The target was a ribosome-associated protein from Actinomycetes.

Target sequence: MRTVDLRPGEDSIRLGQLLKLVDAVPTGAQVKDVLVSGAVTVNGEPEERRGRQLRSGDVVSVEGHEDVRVR

Starting antibody Fv, numbered sequentially along each chain: VH: EVQLQQSGTVLARPGASVKMSCEASGYSFTYSIMHWLKKRPGQGLEWIGTILVSVDVTSYNQRFKGKAKLTAVTSTSTAYMELSSLTNEDSAVYYCTREVDDEDDEEEEYYWGQGTTLTVSS VL: DIQMTQTTSSLSASLGDRVTISCRASQDIFNDLTWYQQKPDGTVKLLIYYTDNLHSGVPSRFSGSGSGTDYSLTISNLEQEDVANYFCQQDERFRLTFGGGTKLEIK

Structure prediction before any mutation:
Amino acid sequence: MRTVDLRPGEDSIRLGQLLKLVDAVPTGAQVKDVLVSGAVTVNGEPEERRGRQLRSGDVVSVEGHEDVRVR
Amino acid sequence: EVQLQQSGTVLARPGASVKMSCEASGYSFTYSIMHWLKKRPGQGLEWIGTILVSVDVTSYNQRFKGKAKLTAVTSTSTAYMELSSLTNEDSAVYYCTREVDDEDDEEEEYYWGQGTTLTVSS
Amino acid sequence: DIQMTQTTSSLSASLGDRVTISCRASQDIFNDLTWYQQKPDGTVKLLIYYTDNLHSGVPSRFSGSGSGTDYSLTISNLEQEDVANYFCQQDERFRLTFGGGTKLEIK
């Protein structure tokens, strides 16, 4: 499981930013298509909102990619 | 209203270092992605690097590795760029930009600072 | 890195005209193309993001199109306030590159 670390004093990162960061999409412009395709879950639940806030302990799964945990 | 206020004009000698600031106003600095750009007369914009505020990630253009160092301080909503070992080639206008996106309407928000002029002369 | 090219560096047109400004990428950028307007005083305004999405507050006479490596900004019914430099940007995983710009003047 890959991890992404919040900076000290920060409480979240947005899902679209995380997907772009971990190379789960070609570019930011493709985030919406990937999300609406049903390829993404957060903590086992489907998620389609690019602005979903991801907090420490959240796990993001993308089809064909290693799971990502925010810590 | 979100605005970026950059620090004032800098006059420097070759070999010195300078640290420029970019202070964000508005509701949330946390979701900012801060880009730094260089503009010289007669040349296009050159990307220096990017710092993500919420996570421990900073990216640099290879041309600026060792030249530029990007940091951010959330408590003051301020991003910084330090340029070291200044030469005449570092004389330019430097912009910071702030990228955010809206959770519900997926609209990107990009804000530009007014620019900081750096002049390096002997 | 991905290079962005605007082959037309300046463009002169009349009030009411329709103009098209082109931007070409050195490789596919998957529609991640942003258009900016820079006024003579240096201020920069986002016009269009993700190729064809009009940013809030931008007049509907501005539009974008394209895919792959070829992208365009179209300005219909030119107004005096449209005198500006127009440049494109791509964003590959937080690495930015910019077109050289196209200066628009009203004759």

All structures and binding outcomes reported here were computed, and none was measured.

The first candidate changed the starting heavy chain from Y to F at position 31, D to E at 101 and D to P at 102. Y31 had hydrogen-bonded to target S12 and Q53, D101 had paired with target R50, and D102 had grazed target R14. Predicted binding was better, and this candidate became the reference. F31 lay against target I13, R14 and Q53, and P102 against target R50. E101 contacted target R14, G16 and Q17 and formed salt bridges with both K20 and R50, while light D91 lost its bridge to target K20. Glutamate's longer reach plausibly helped, although no substitution was isolated.

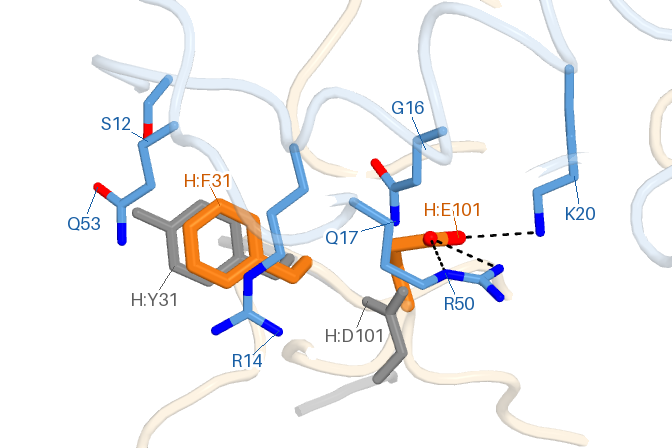
Heavy Y to F at 31 and D to E at 101 near target R14, K20, R50 and Q53, with old side chains gray, new ones orange and target residues blue. In every panel, a dashed line is a polar contact in that particular model; the text counts only contacts that most of the models share.

The next candidate carried heavy S to I at position 54, E to M at 99 and E to A at 103. S54 had shared a backbone hydrogen bond with target R7, while E99 and E103 had paired with target K20 and R14, respectively. The model made this a far looser partner for the target. No reliable complex emerged, so losing two acids opposite basic residues was only a possible cause.

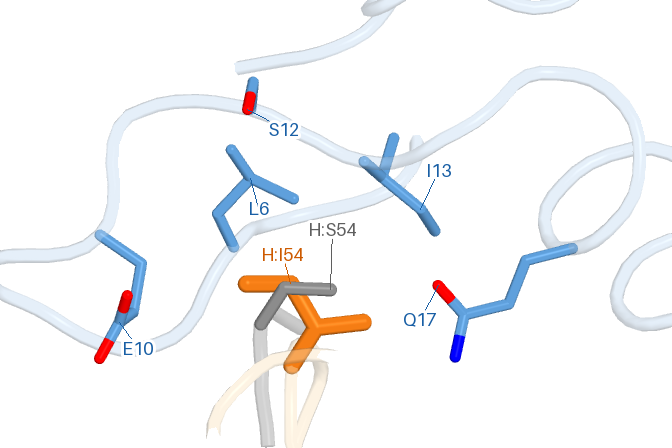
Heavy S to I at 54 near target L6, S12 and I13.

Heavy L to I at position 52 altered a CDR-H2 residue that rested against target L21 and bonded through its backbone to target R7. Predicted affinity fell. I52 only brushed target L21, suggesting that a side chain branched closer to the backbone reached this hydrophobic spot less well.

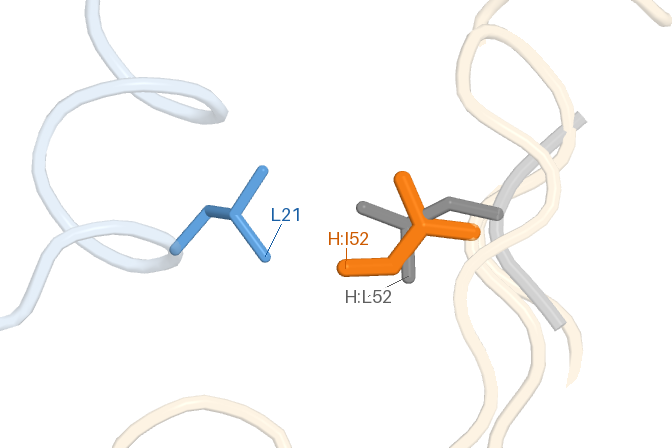
Heavy L to I at 52 beside target L21.

Heavy D to R at position 104 reversed the charge of a CDR-H3 residue that contacted target R49 and hydrogen-bonded to the backbone of target R50. The computed effect on binding was strongly detrimental. R104 made little contact, and neighboring heavy E103 lost its salt bridge to target R14. Repulsion from the target's arginines probably displaced this part of the loop.

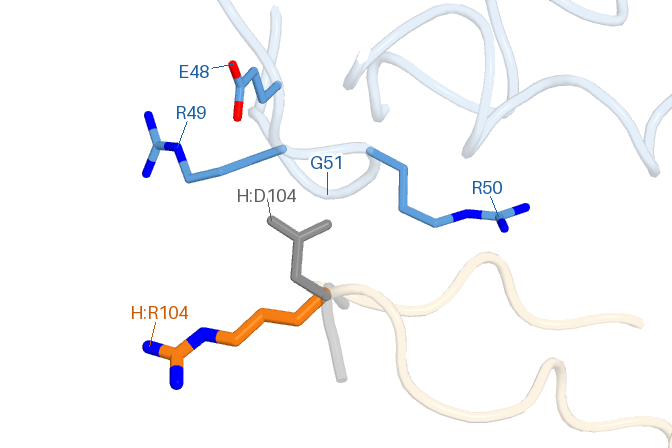
Heavy D to R at 104 near target R49, R50 and G51.

Light R to Y at position 93 replaced a CDR-L3 residue that formed a salt bridge with target D23. The substitution impaired predicted binding. Y93 merely skimmed target K20 and V25, and light F30 and D32 lost contacts with target P26 and T27, respectively. Despite some gains elsewhere, the ring seemed a poor match for this polar site.

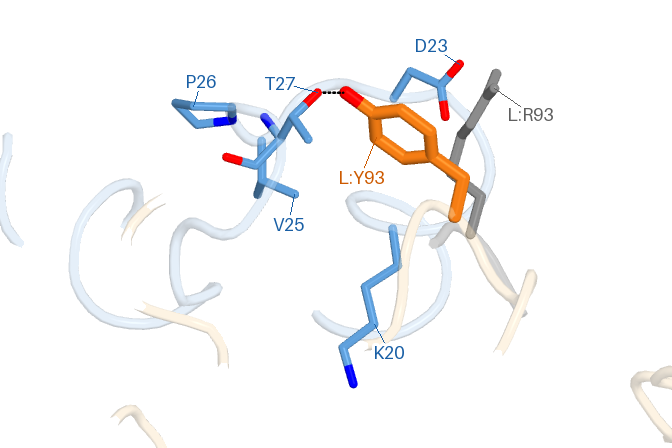
Light R to Y at 93 near target K20, D23 and V25.

Light R to G at position 93 removed the same partner of target D23. This candidate was predicted to bind much less strongly than the reference. G93 had no persistent target contact, and light D32 lost its hydrogen bond to target G28. Without a side chain to engage the target, the loop may also have been more mobile.

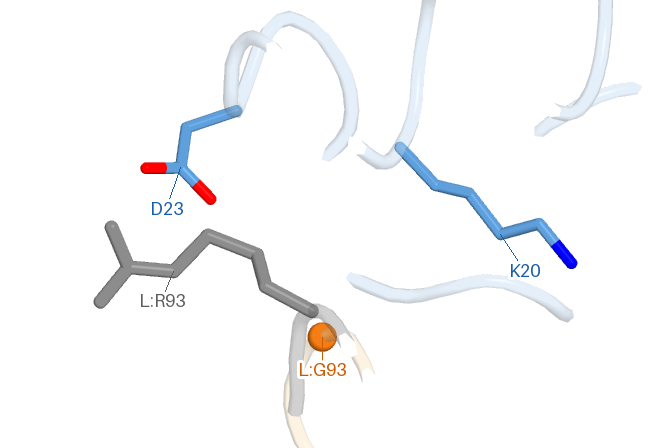
Light R to G at 93 near target K20 and D23.

Heavy F to S at position 31, I to Q at 51 and D to F at 104 were combined. F31 had contacted target I13, R14 and Q53, I51 target R7, and D104 target R49 and R50. Against the reference, modelled binding was judged far worse. The complex could not be placed with confidence. Loss of nonpolar surface at 31 and 51, or of the acid at 104, could have contributed.

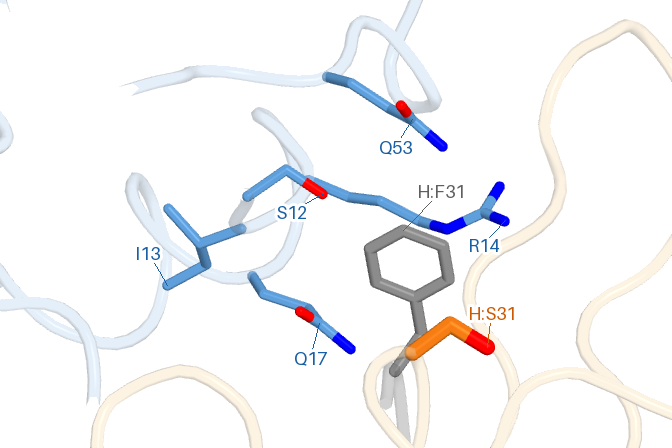
Heavy F to S at 31 near target I13, R14 and Q53.

Another candidate carried heavy V to F at position 53, heavy P to S at 102 and light N to F at 31. V53 had bonded through its backbone to target R7, P102 had rested on target R50, and N31 had grazed target A29. The target was expected to hold it far more loosely. Its pose was uncertain, leaving crowding by the new rings and a more flexible CDR-H3 as untested explanations.

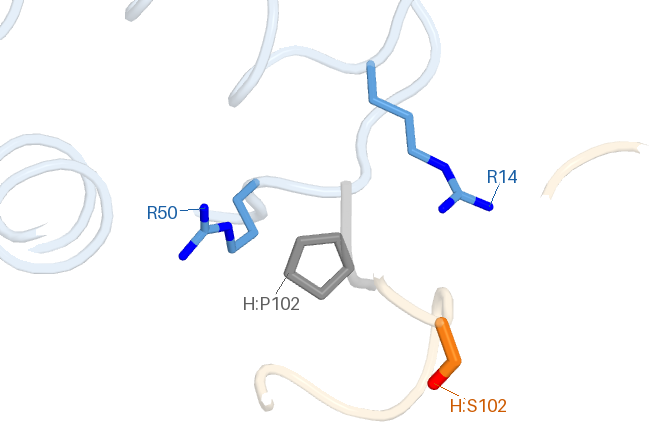
Heavy P to S at 102 near target R14 and R50, with the candidate overlaid on the earlier design's pose.

Heavy P to V at position 102 was paired with light D to G at 32. P102 had contacted target R50, while D32 had touched target T27 and hydrogen-bonded to the backbone of target G28. Computed affinity dropped sharply. Both new residues made only marginal contacts, and heavy E101 lost its packing against target R14, G16 and Q17. Proline may have held that neighbor in place, but the light-chain substitution confounded this reading.

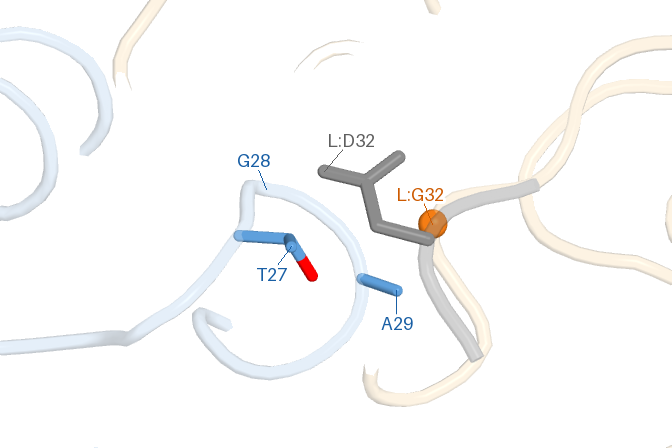
Light D to G at 32 beside target T27, G28 and A29.

Heavy V to T at position 55 accompanied light Y to G at 50. V55 had nestled among target V4, D5, L6 and I13, and Y50 had covered target G28 and A29, hydrogen-bonding to the G28 backbone. The predicted effect was highly unfavorable, and no dependable pose was obtained. Either a hydroxyl in a largely hydrophobic site or removal of the ring could have been responsible.

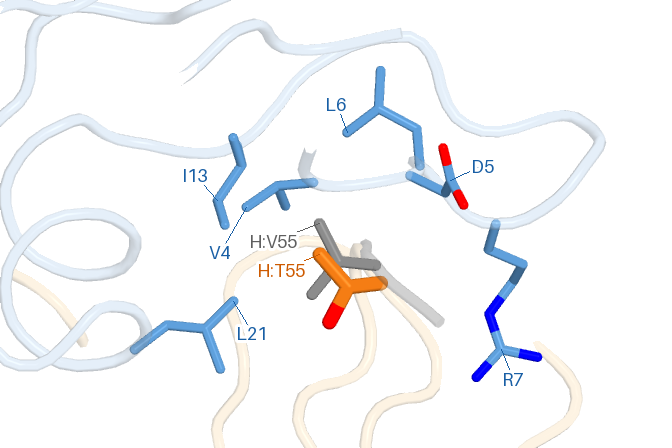
Heavy V to T at 55 among target V4, D5, L6 and I13.

Heavy F to I at position 31 and light Y to E at 50 replaced the rings lying against target I13, R14 and Q53 and against target G28 and A29, respectively. Together they weakened modelled binding. I31 kept target R14 and a backbone bond to Q17, while E50 kept only target A29. Both apparently covered less of the target than the aromatic residues had.

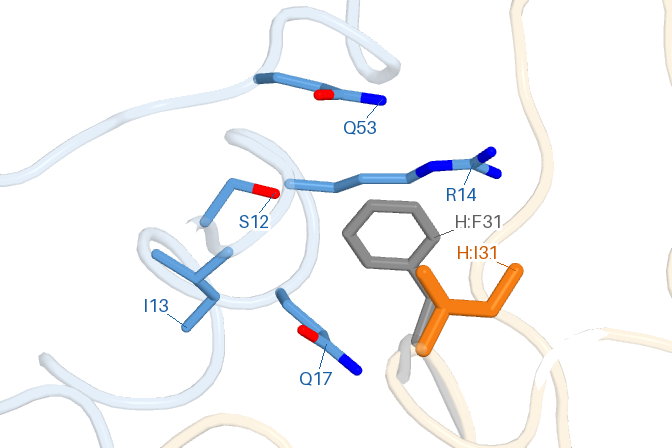
Heavy F to I at 31 near target I13, R14, Q17 and Q53.

Heavy T to Y at position 30 and F to L at 31 were joined by light I to F at 29. T30 had hydrogen-bonded to target E10, F31 had contacted target I13, R14, Q17 and Q53, and I29 had brushed target T27. The candidate was computed to bind less strongly than the reference. Y30 bonded to target Q53 instead, L31 retained only target R14, and F29 remained peripheral. Reduced coverage at heavy 31 was again a possible cause.

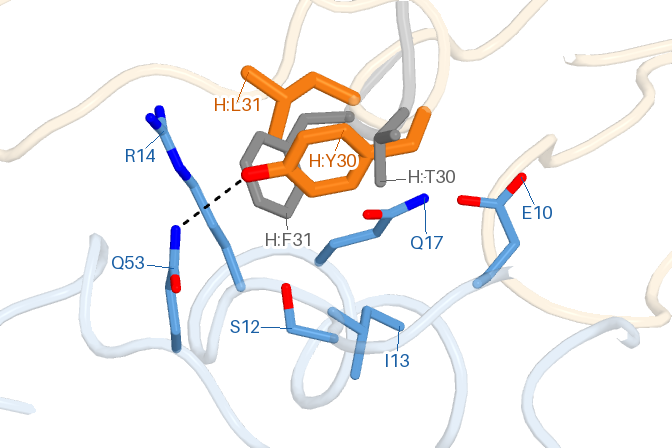
Heavy T to Y at 30 and F to L at 31 near target E10, R14 and Q53.

Heavy T to S at position 30 and I to V at 33 trimmed two CDR-H1 residues, which had hydrogen-bonded to target E10 and touched target Q17, respectively. Predicted binding was judged better, and both substitutions entered the reference. S30 and V33 preserved those interactions, while heavy F31 lost contact with target I13. The contacts did not explain the gain.

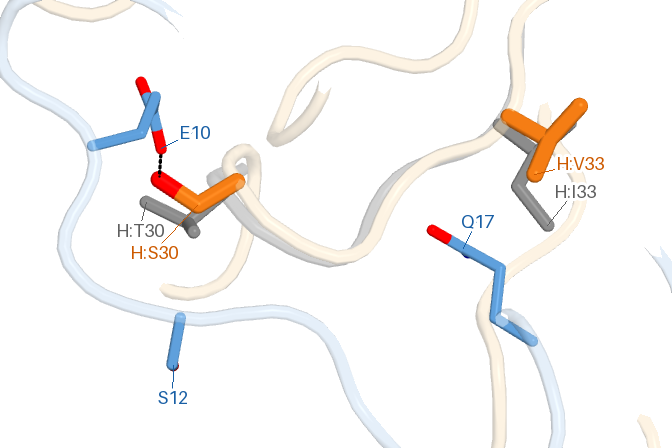
Heavy T to S at 30 and I to V at 33 near target E10, S12 and Q17.

The next candidate had heavy V to E at position 53, E to G at 101 and P to Y at 102. V53 had bonded to target R7, E101 had bridged target K20 and R50, and P102 had lain on target R50. It was modelled as a much looser partner. E53 made little contact, and G101 kept only a backbone bond to target R50. Y102 took over the surface at target R14, G16 and Q17 and hydrogen-bonded to K20, but probably could not replace glutamate's charge.

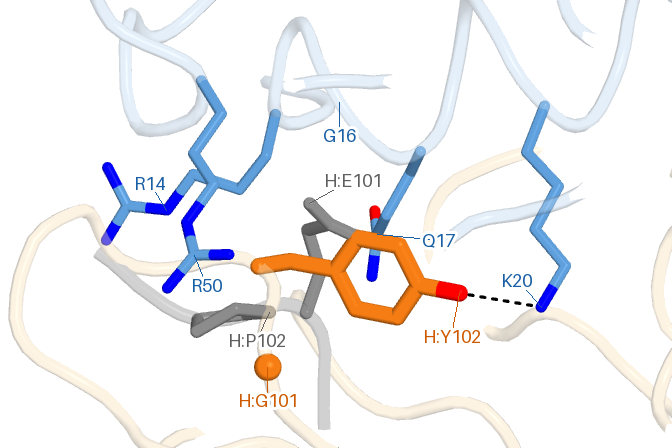
Heavy E to G at 101 and P to Y at 102 near target R14, Q17, K20 and R50.

Heavy I to W at position 51, S to W at 54 and P to W at 102 were introduced together. I51 and S54 had engaged target R7, and P102 target R50. Expected affinity fell steeply. The model settled on no trustworthy arrangement, perhaps because these closely fitted loops lacked room for such large rings.

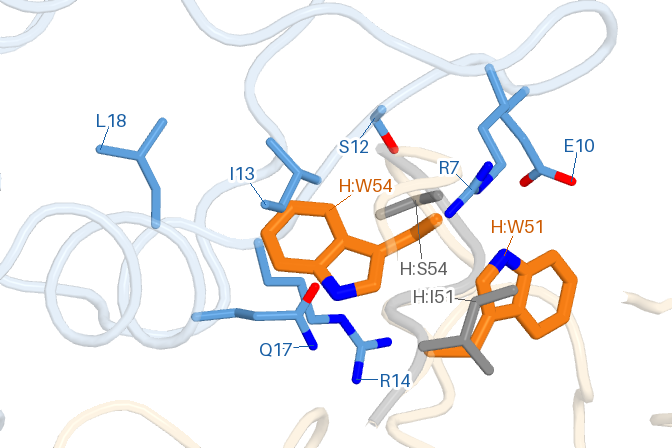
Heavy I to W at 51 and S to W at 54 near target R7, I13 and Q17, with the candidate overlaid on the earlier design's pose.

Heavy D to Y at position 104 was combined with light Y to I at 50. D104 had contacted target R49 and bonded to the backbone of target R50 and G51, while Y50 had engaged target G28 and A29. The computed effect was severely detrimental. Y104 hardly reached the target, I50 kept only target A29, and heavy E103 lost its bridge to target R14. As with arginine at 104, removing aspartate appeared to disturb the loop, although its share of the loss was unresolved.

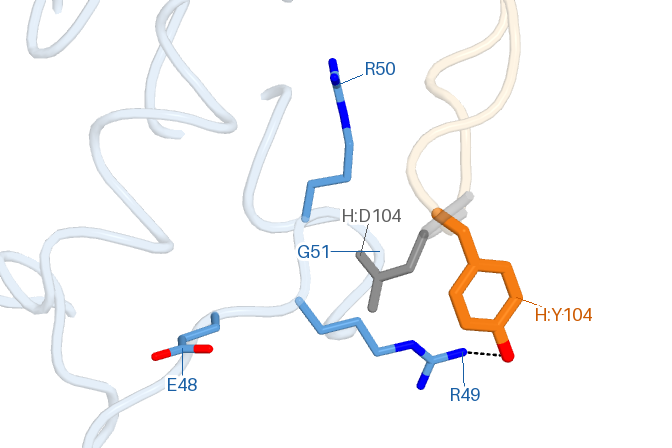
Heavy D to Y at 104 near target R49, R50 and G51.

Light R to N at position 93 again replaced the salt-bridge partner of target D23. The substitution improved predicted binding and was carried into the reference. N93 hydrogen-bonded to target D23 and to the backbone of target K20 and V25, and also rested against K20. A compact amide apparently suited this site better than arginine's charge, supplying bonds that neither tyrosine nor glycine had made.

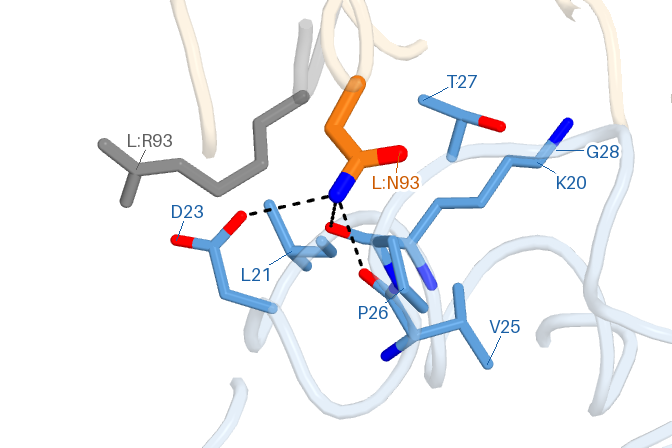
Light R to N at 93 near target K20, D23 and V25.

Heavy V to L at position 57 was tested with light N to L at 31 and D to W at 32. V57 had engaged target R7 and L21, N31 had grazed target A29, and D32 had contacted target T27, G28 and A29. The candidate was predicted to bind far less strongly than the reference. No credible pose resulted, so crowding by the larger side chains remained conjecture.

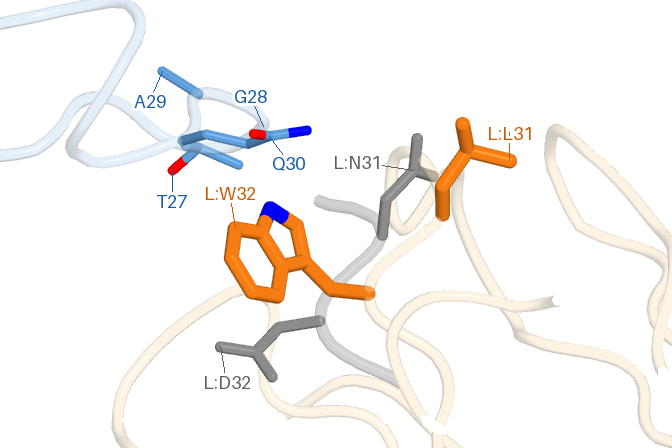
Light N to L at 31 and D to W at 32 near target T27, G28, A29 and Q30.

The best design overall carried heavy T to S at position 30, Y to F at 31, I to V at 33, D to E at 101 and D to P at 102, plus light R to N at 93. Its interface was confidently modelled, and its predicted binding was far better than that of the starting antibody.

Final sequence: VH: EVQLQQSGTVLARPGASVKMSCEASGYSFSFSVMHWLKKRPGQGLEWIGTILVSVDVTSYNQRFKGKAKLTAVTSTSTAYMELSSLTNEDSAVYYCTREVEPEDDEEEEYYWGQGTTLTVSS VL: DIQMTQTTSSLSASLGDRVTISCRASQDIFNDLTWYQQKPDGTVKLLIYYTDNLHSGVPSRFSGSGSGTDYSLTISNLEQEDVANYFCQQDENFRLTFGGGTKLEIK

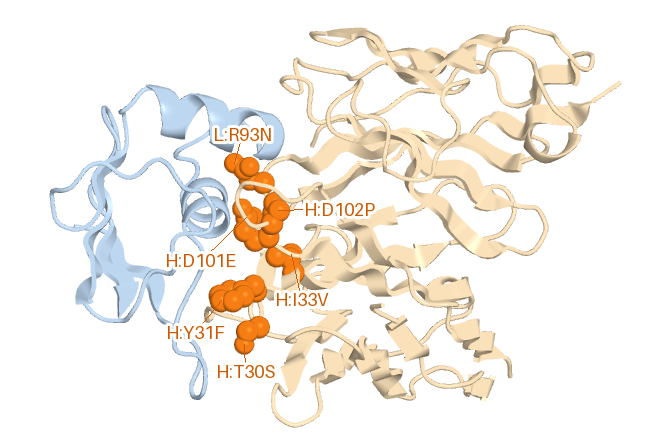
The final complex, with the target pale blue, the binder pale orange and side chains differing from the start as orange spheres.

For this target, the predictions favored an acidic CDR-H3 facing target R14, K20, R49 and R50, with glutamate at heavy 99, 101, 103 and 108, aspartate at 104 and proline at 102. CDR-H2 held target D5 and R7 largely through backbone hydrogen bonds, with heavy L52, V55 and V57 supplying modestly sized hydrophobic side chains. The preferred design also placed a small hydroxyl side chain at heavy 30 for target E10, and phenylalanine at heavy 31 against target R14 and Q53. On the light chain, F30, D32 and Y50 covered target P26 to Q30, and position 93 favored a short amide able to bond to both D23 and the nearby target backbone.

Single substitutions argued against positive charge at heavy 104, isoleucine at heavy 52, and tyrosine or glycine at light 93. Combined substitutions gave less specific evidence against enlarging CDR-H2 residues, removing CDR-H3 acids, or replacing the rings at heavy 31 and light 50 with nonaromatic side chains.